Scientist: The target is a YCII-related domain-containing protein from Bacteroidota, possibly a single domain of it.

Target sequence: MFIIELTYKVSLTEVDPFMAEHMAFLEKNYALGNFLASGRKVPRDGGLIFCQADSKAHIEALMQEDPFVYQDLADVRVIEFVASRAEAGLQGLLASS

Starting antibody Fv: VH: EVQLVESGGGLVQPGGSLRLSCAASEFTVSDNAMSWVRQAPGKGLEWVSVIFVSGSTHYADSVKGRFTISRDSSKNTLYLQMNSLRAEDTAVYYCARKGVNSGFDYWGQGTLVTVSS VL: DIQMTQPPSPLFASVGDRVTITCRASQSIRKNLAWYQQKPGKAPKLLIYKASNLQSGVPSRFSGSGSETEFTLTISSLQPDDFATYYCQQLSDLTMTFGQGTKVEIK

Structure prediction before any mutation:
């Protein structure tokens, strides 16, 4: 399991023109089964994406397609974790499942 | 060491087809953005196509609809299918890896495609 | 499409000169620019990425600067090995276009 953290390094007025393309990138990766959940941070200085992938390196390369990344609008941090506990509806995310 | 080796170039008549191959070693093609770049004799570099980790593809307008980039993870190989070839497609074709947060950090030595009657 | 312009070419210089190569983008690409060196019969070599970051193994006499639409590659003291063609490339959109190239020739 991985969490992708995006942290804006520009103002929201510079991010907003790329929002539609960013949402299309998210939609494609939800359809492919890569992304599980995503949302904006509070305060809104970026976003988080929960995802499944074979490796951290694969995720880092995948993020090069996101306009927030290739337009240099945000920094990317990838956190790998082992899902060891989950709520009943989310048991399929556990490492041993 | 990282290596990229292109093959499949040659002489072809206008309207013909060729498939170029790029065999990679020491890294996984499907885990990286991969690109084709061409250079006509005595001319500059021209970006041709990219395939991203997601499988998304993009093309230069000059080749769109005629060229198809693809990959085969079992052979760790990048491909460029070139159809409806024209004289202006004559060039050395390089495959390259796009580095994460970087430019094209590894290049092959190229394969020559000549389109001539 | 984002157009990349590299005027003028060729550029004539002598060993020891400070050489400056410019690149202009048709719209802002922020810092999403790479510089390459190419010698005849050889594949291009990455010199600079993200406008100013030196690629591993590239001599420190090479440096890059600029942002938005105006970019510069600088060779602080030209060496015999530096007579080559230099290309800029934008990586700000998914079509990754190159400049026309600037050939550095012996004066």
């Amino acid at each position: 399991m991985f969490i992708i953290e995006l942290t804006y390094k520009v103002s929201l007025t510079e991010v907003d023109p790329f929002m539609a393309e960013h949402m299309a990138f998210l939609e494609k990766n939800y359809a492919l089964g890569n992304f599980l959940a995503s949302g904006r941070k509070v305060p809104r200085d970026g976003g988080l994406i929960f995802c499944q992938a074979d490796s951290k390196a694969h995720i880092e390369a995948l993020m090069q397609e996101d306009p927030f990344v290739y337009q240099d609008l945000a920094d990317v941090r990838v956190i790998e974790f082992v899902a060891s506990r989950a709520e009943a509806g989310l048991q399929g995310l556990l490492a041993s499942s | 060491e990282v290596q990229l080796v292109e093959s499949g170039g040659g002489l072809v008549q206008p309207g013909g087809s060729l498939r170029l191959s790029c065999a990679a070693s020491e890294f996984t093609v499907s885990d990286n953005a991969m690109s084709w770049v061409r250079q006509a004799p005595g001319k500059g570099l021209e970006w041709v196509s990219v395939i991203f980790v997601s499988g998304s593809t993009h093309y230069a307008d000059s080749v769109k609809g005629r060229f198809t980039i693809s990959r085969d993870s079992s052979k760790n190989t990048l491909y460029l299918q070139m159809n409806s070839l024209r004289a202006e497609d004559t060039a050395v074709y390089y495959c390259a890896r796009k580095g994460v947060n970087s430019g094209f950090d590894y290049w092959g030595q190229g394969t020559l495609v000549t389109v001539s009657s | 499409d984002i157009q990349m312009t590299q005027p003028p070419s060729p550029l004539f210089a002598s060993v020891g000169d400070r050489v400056t190569i410019t690149c202009r983008a048709s719209q802002s690409i922020r810092k999403n620019l790479a510089w390459y060196q190419q010698k005849p019969g050889k594949a291009p070599k990455l010199l600079i990425y993200k406008a100013s970051n030196l690629q591993s193994g590239v001599p420190s006499r090479f440096s890059g600067s600029g942002s938005e639409t105006e970019f510069t590659l600088t060779i602080s003291s030209l060496q015999p090995d530096d007579f080559a063609t230099y290309y800029c490339q934008q990586l700000s959109d998914l079509t990754m276009t190159f400049g026309q190239g600037t050939k550095v020739e012996i004066k």

Colleague: All structures and binding outcomes here are computational estimates, and none has been measured.

Scientist: Numbering each chain sequentially, with H: for heavy, L: for light and no prefix for the target, what happens with H:Val100 to Ala plus L:Asp93 to Tyr?

Colleague: Computed binding goes down. H:Val100 in CDR-H3 rests against Glu60, Ala61 and Gln64 on a target helix, while L:Asp93 in CDR-L3 only grazes Tyr70. Alanine offers less surface for packing, but the mutant has no reliable pose and either substitution could be responsible.

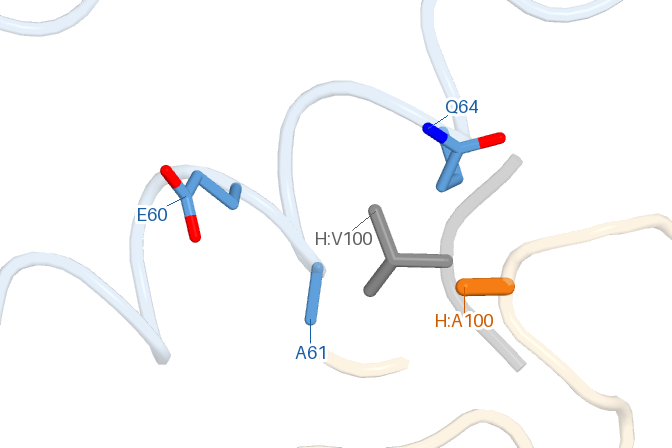
H:Val100 to Ala near Glu60, Ala61 and Gln64, with the old side chain gray, the new one orange and target residues blue. Only one of the repeated predictions is pictured each time, with dashes for its possible hydrogen bonds; the text goes by what most predictions agree on, which may be fewer bonds.

Scientist: What about pairing L:Asp93 to Tyr with H:Asn101 to Ser?

Colleague: Computed binding stays about level. H:Asn101 hydrogen-bonds to Gln64 through backbone and side chain, whereas the shorter serine hardly reaches it. The tyrosine only brushes Tyr70 and Gln71. Either those bonds matter little or the substitutions offset each other.

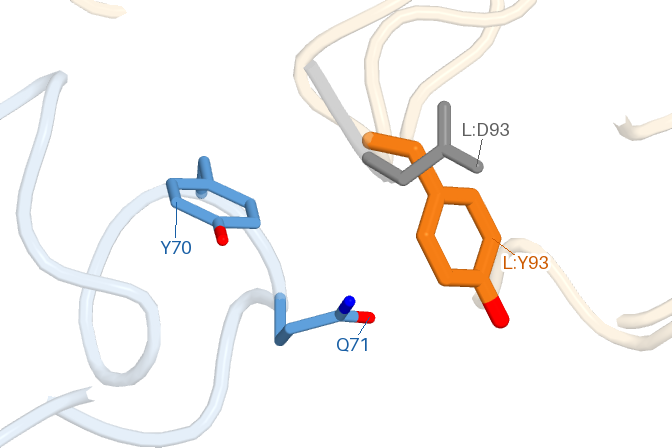
L:Asp93 to Tyr beside Tyr70 and Gln71.

Scientist: And L:Asn32 to Ile, in CDR-L1?

Colleague: Computed binding goes up, and this mutant becomes the parent. The asparagine hydrogen-bonds to the backbone of Tyr70, while isoleucine packs against Gln71. Covering the glutamine's methylene groups may be worth more than a polar bond that competes with water.

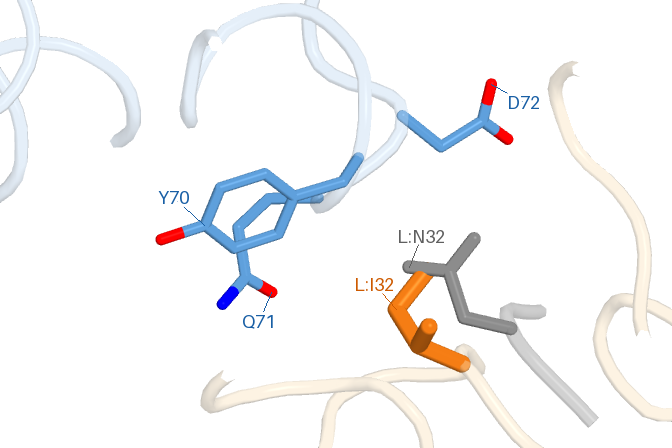
L:Asn32 to Ile with Tyr70, Gln71 and Asp72.

Scientist: How does L:Leu94 to Lys fare in CDR-L3?

Colleague: It sends computed binding up, so the parent now carries L:Lys94 too. Both residues lie against Tyr70, which lysine can do with its long hydrocarbon stem. Elsewhere, H:Lys98 loses its hydrogen bond to Gln64 and H:Val100 leaves Glu60. These contacts don't explain the gain, though a positive charge may suit the nearby Glu21 and Glu65.

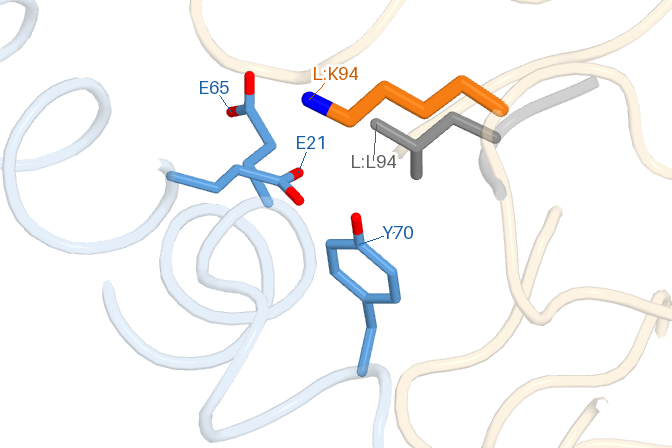
L:Leu94 to Lys among Glu21, Glu65 and Tyr70.

Scientist: What does H:Asp31 to Pro do in CDR-H1?

Colleague: Computed binding goes down. Aspartate both touches His58 and hydrogen-bonds to it, but proline keeps only the packing. H:Lys98 regains its bond to Gln64 as the H:Val100 backbone loses one. The missing polar partner for His58 is a plausible cause, as is proline's constraint on the loop.

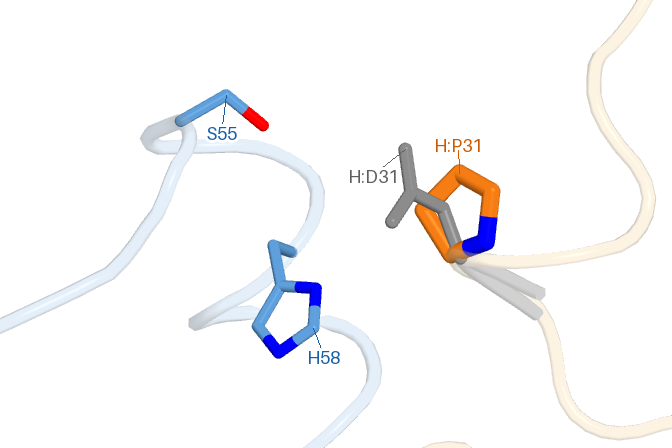
H:Asp31 to Pro near Ser55 and His58.

Scientist: In CDR-H2, what comes of H:Ser54 to Asp?

Colleague: Down goes computed binding. The serine hydroxyl bonds to both Lys28 and Glu65. Aspartate forms a salt bridge with Lys28 and keeps a backbone bond to Glu65, but puts its negative charge close to that glutamate. H:Val53 gains contact with Glu65, and L:Lys94 comes off Tyr70. Repulsion or extra bulk may outweigh the salt bridge.

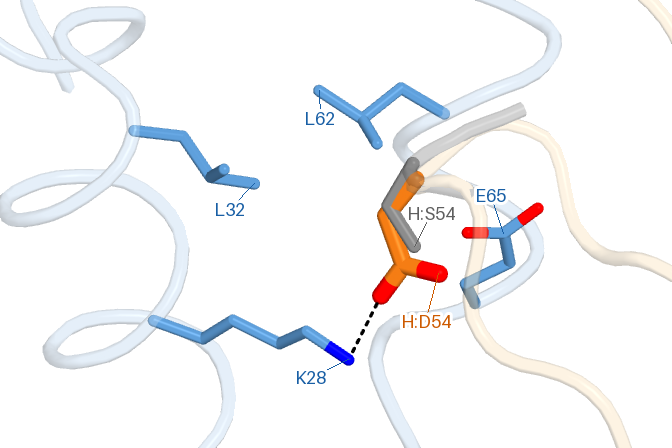
H:Ser54 to Asp among Lys28, Leu32, Leu62 and Glu65.

Scientist: Suppose we combine H:Ala33 to Val with L:Ser92 to Gly?

Colleague: Computed binding goes up sharply, and both enter the parent. H:Ala33 has no stable contact, and valine just reaches Ala61 and Gln64. Glycine gives up the serine's side-chain bond to Gln71 but retains the backbone one.

Around them, L:Lys94 gains a salt bridge with Glu21, H:Ser56 bonds to Glu65 and H:Lys98 bonds to Gln64 again. H:Ser54 loses its bond to Lys28 and its backbone bond to Glu65, and H:Val100 its backbone bond to Gln64. The interface seems to settle differently, and neither substitution can take the credit alone.

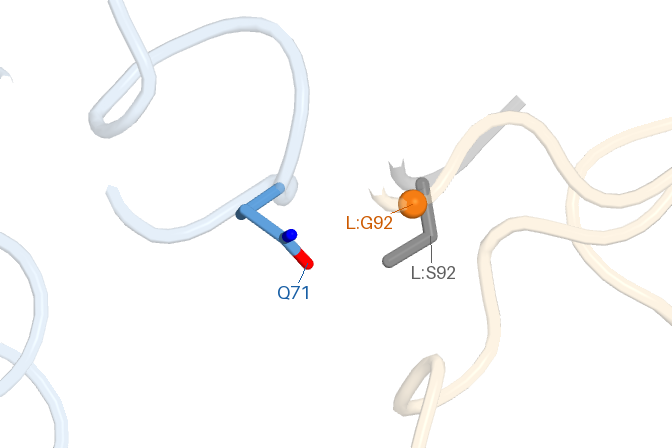
L:Ser92 to Gly beside Gln71.

Scientist: What about H:Asn32 to Trp together with H:Phe52 to His?

Colleague: The pair brings computed binding down. Tryptophan only skims Ala61, as asparagine does, and histidine lies against Glu65, as phenylalanine does. The differences appear in the light chain: L:Arg30 gains packing on Gln71, but L:Lys94 loses its links to Glu21, Tyr70 and the Glu65 backbone. Either substitution might shift how the antibody sits.

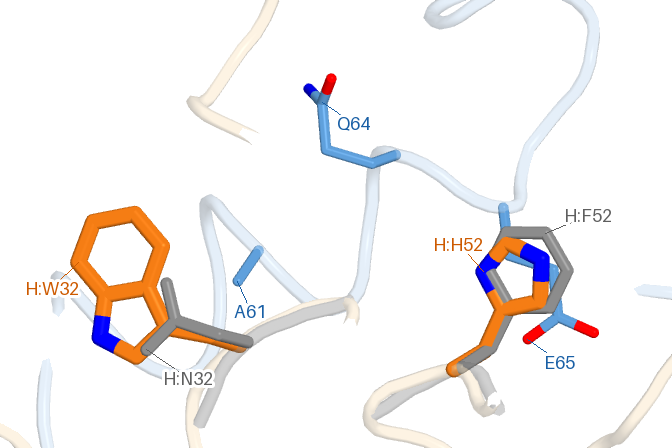
H:Phe52 to His and H:Asn32 to Trp with Ala61, Gln64 and Glu65.

Scientist: And H:Val33 to His?

Colleague: Computed binding goes down a long way. Where valine makes only glancing contact, histidine bonds to the Ala61 backbone and presses on Glu65. H:Ser54 recovers a backbone bond to Glu65, but H:Ser56 loses its bond to that residue, H:Lys98 lets go of Gln64 and L:Arg30 leaves Leu73. The ring probably takes too much room against the helix, disturbing other contacts.

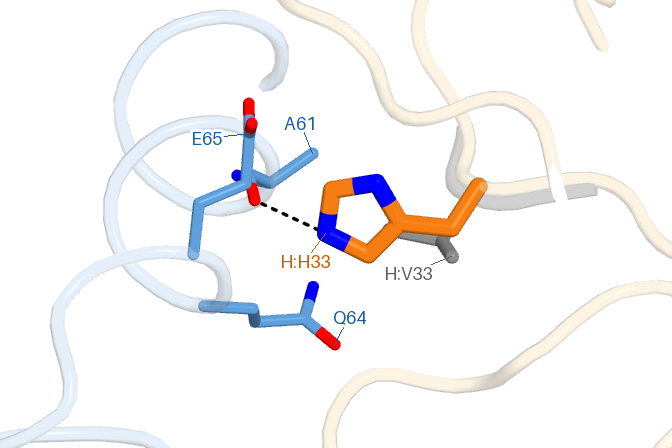
H:Val33 to His near Ala61, Gln64 and Glu65.

Scientist: How about L:Leu91 to Ile, in CDR-L3?

Colleague: Computed binding goes down here. Both isomers make only marginal contact with Tyr70, so direct contact explains little. L:Lys94 does lose its bond to the Glu65 backbone, suggesting that branching closer to the main chain alters the loop's shape.

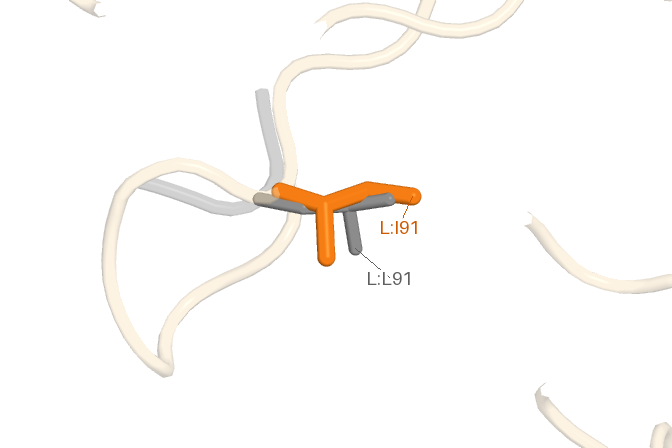
L:Leu91 to Ile, with no target residue close enough to be drawn.

Scientist: What happens with H:Ser54 to Asn?

Colleague: That takes computed binding steeply down. Asparagine preserves the hydrogen bond to Glu65 and adds packing against Lys28, Leu32 and Leu62. H:Phe52 also reaches Gln64, and L:Lys94 forms a salt bridge with Glu65. The added contacts don't account for a loss, but they may signal crowding, with a polar amide pushed against leucines. Since aspartate also does worse than serine, size may matter here beyond charge.

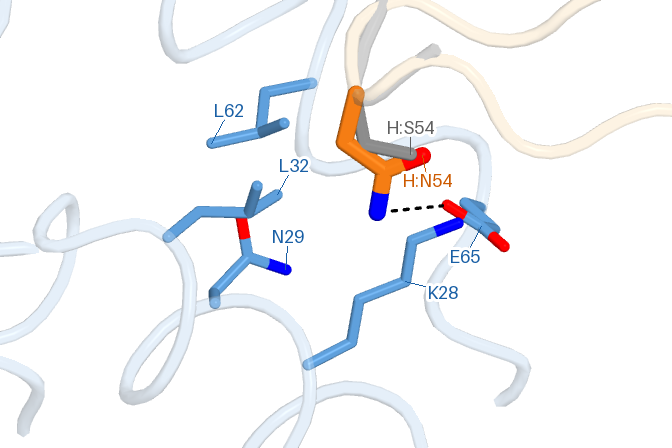
H:Ser54 to Asn among Lys28, Asn29, Leu32, Leu62 and Glu65.

Scientist: And L:Asp93 to Trp?

Colleague: Computed binding goes far down. Unlike the aspartate, tryptophan packs against Glu65 and Tyr70, and L:Ile32 meets Tyr70 too. However, L:Gly92 loses its backbone bond to Gln71, L:Lys94 its salt bridge with Glu21, and L:Lys50 its packing on Asp72. The large ring seems to make room for itself at its neighbors' expense.

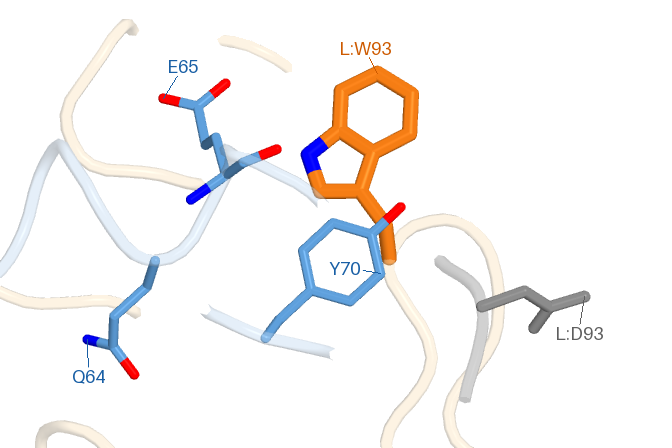
L:Asp93 to Trp near Gln64, Glu65 and Tyr70.

Scientist: What if H:Asp31 to Pro comes with L:Gly92 to Asp?

Colleague: Computed binding goes down heavily. In the parent, these positions hydrogen-bond to His58 and Gln71 respectively, but the mutant's pose is too uncertain to read contacts from. Proline alone is unfavorable in an earlier parent. The aspartate may add to that, though its share can't be separated.

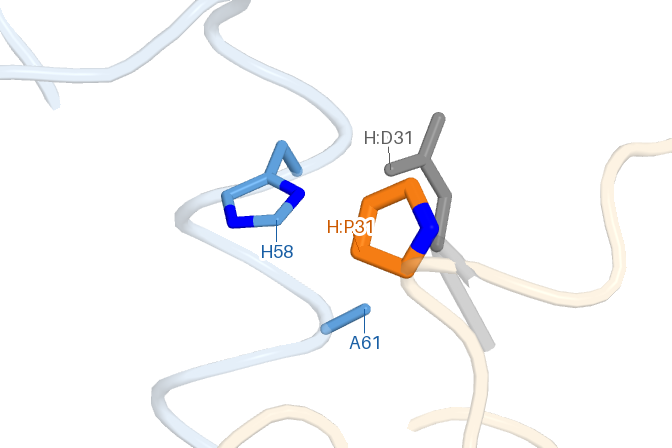
H:Asp31 to Pro near His58 and Ala61, with the mutant laid onto the parent's pose.

Scientist: What does L:Asp93 to Tyr do by itself?

Colleague: On this parent, computed binding goes down. Aspartate grazes Tyr70, and tyrosine only grazes Tyr70 and Gln71. L:Lys94 trades its bond to the Glu65 backbone for a salt bridge with that residue, and L:Arg30 gains packing on Gln71. There is no clear cause in those changes, but no mutant with an aromatic residue here improves on its parent.

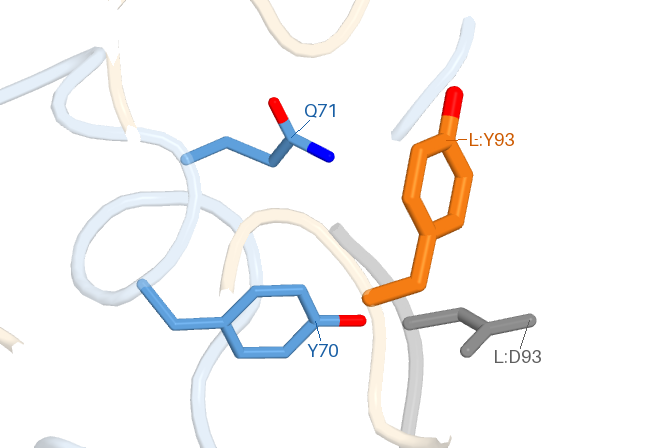
L:Asp93 to Tyr next to Tyr70 and Gln71.

Scientist: In CDR-L2, how does L:Lys50 to Ala fare?

Colleague: The result is that computed binding goes down. Lysine lies against Asp72, in a target loop, and forms a salt bridge with it. Alanine is too short for steady contact. L:Arg30 picks up packing on Gln71, which apparently doesn't make up for the lost charge pair.

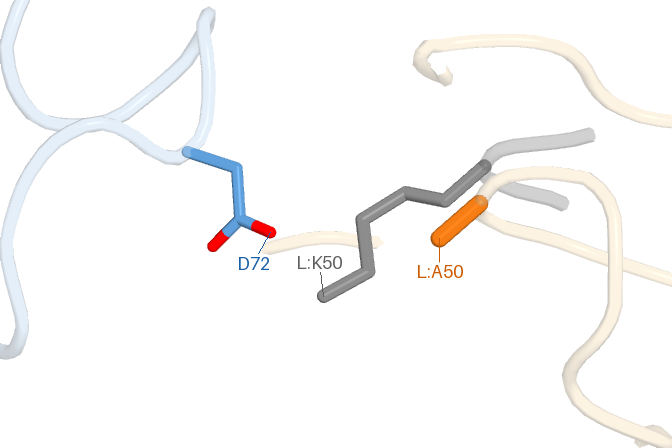
L:Lys50 to Ala opposite Asp72.

Scientist: And L:Gly92 to Met?

Colleague: Computed binding goes down by a wide margin. Methionine packs against Gln71, but the backbone bond that glycine makes to it is gone. L:Arg30 loses its salt bridge with Glu14 and its packing on Leu73, and L:Lys50 no longer packs on Asp72. In return, L:Arg30 bonds to the Asp72 backbone and H:Val100 touches Glu60. A long side chain probably keeps this loop from approaching closely.

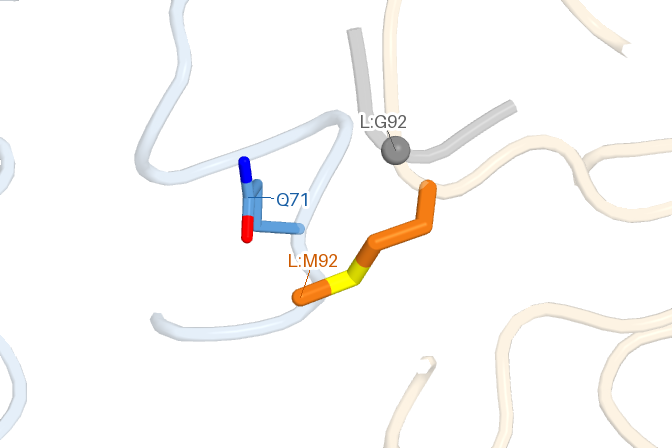
L:Gly92 to Met beside Gln71.

Scientist: What about H:Lys98 to Ala, in CDR-H3?

Colleague: It drives computed binding strongly down. Lysine hydrogen-bonds to Gln64, which alanine scarcely touches. The loop finds other contacts, H:Val100 with Gln64 and Tyr70 and H:Asn101 with the Val69 backbone, while L:Arg30 and L:Lys50 lose their packing on Leu73 and Asp72. The lysine's bond comes and goes in other mutants, so its charge or its support of the loop may matter as well.

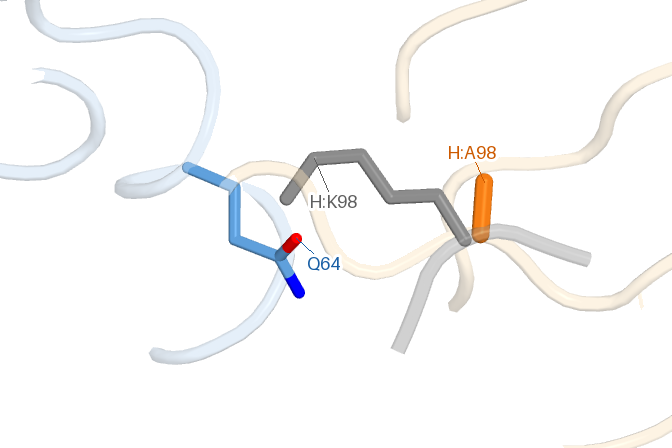
H:Lys98 to Ala near Gln64.

Scientist: Which design is best overall?

Colleague: The one carrying H:Ala33 to Val, L:Asn32 to Ile, L:Ser92 to Gly and L:Leu94 to Lys. Its computed binding is far above the starting design's, and its interface is predicted with confidence.

Final sequence: VH: EVQLVESGGGLVQPGGSLRLSCAASEFTVSDNVMSWVRQAPGKGLEWVSVIFVSGSTHYADSVKGRFTISRDSSKNTLYLQMNSLRAEDTAVYYCARKGVNSGFDYWGQGTLVTVSS VL: DIQMTQPPSPLFASVGDRVTITCRASQSIRKILAWYQQKPGKAPKLLIYKASNLQSGVPSRFSGSGSETEFTLTISSLQPDDFATYYCQQLGDKTMTFGQGTKVEIK

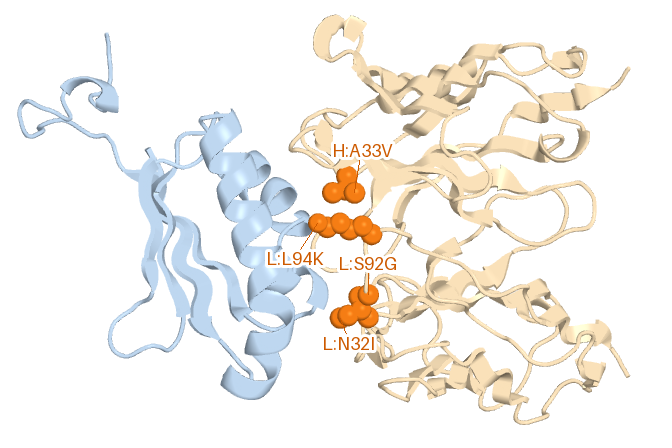
The whole final complex, with the target pale blue, the binder pale orange and side chains that differ from the start as orange spheres.

Scientist: So what does this target want from a binder?

Colleague: The predictions favor positive side chains facing its acidic residues: L:Arg30 at Glu14, L:Lys50 at Asp72 and L:Lys94 at Glu21. Their long stems also supply packing, L:Arg30 against Phe18 and Leu73, and L:Lys94 against Glu65 and Tyr70. Gln71 suits a hydrophobic neighbor at L:Ile32 and a backbone bond from a very small residue at L:Gly92.

Along the helix from His58 to Glu65, they favor hydrogen bonds from H:Asp31 to His58 and from H:Lys98 to Gln64, with a compact side chain at H:Val33 and small hydroxyls at H:Ser54 and H:Ser56 beside Glu65 and Lys28. H:Phe52, H:Val53 and H:Val100 provide nonpolar packing and H:Asn101 bonds to Gln64, though none of these is tested alone.

They disfavor removing the lysines at H:98 and L:50, proline at H:31, isoleucine at L:91 and extra bulk at H:33, H:54, L:92 and L:93. On this surface, a larger side chain often gains contacts of its own while computed binding goes down.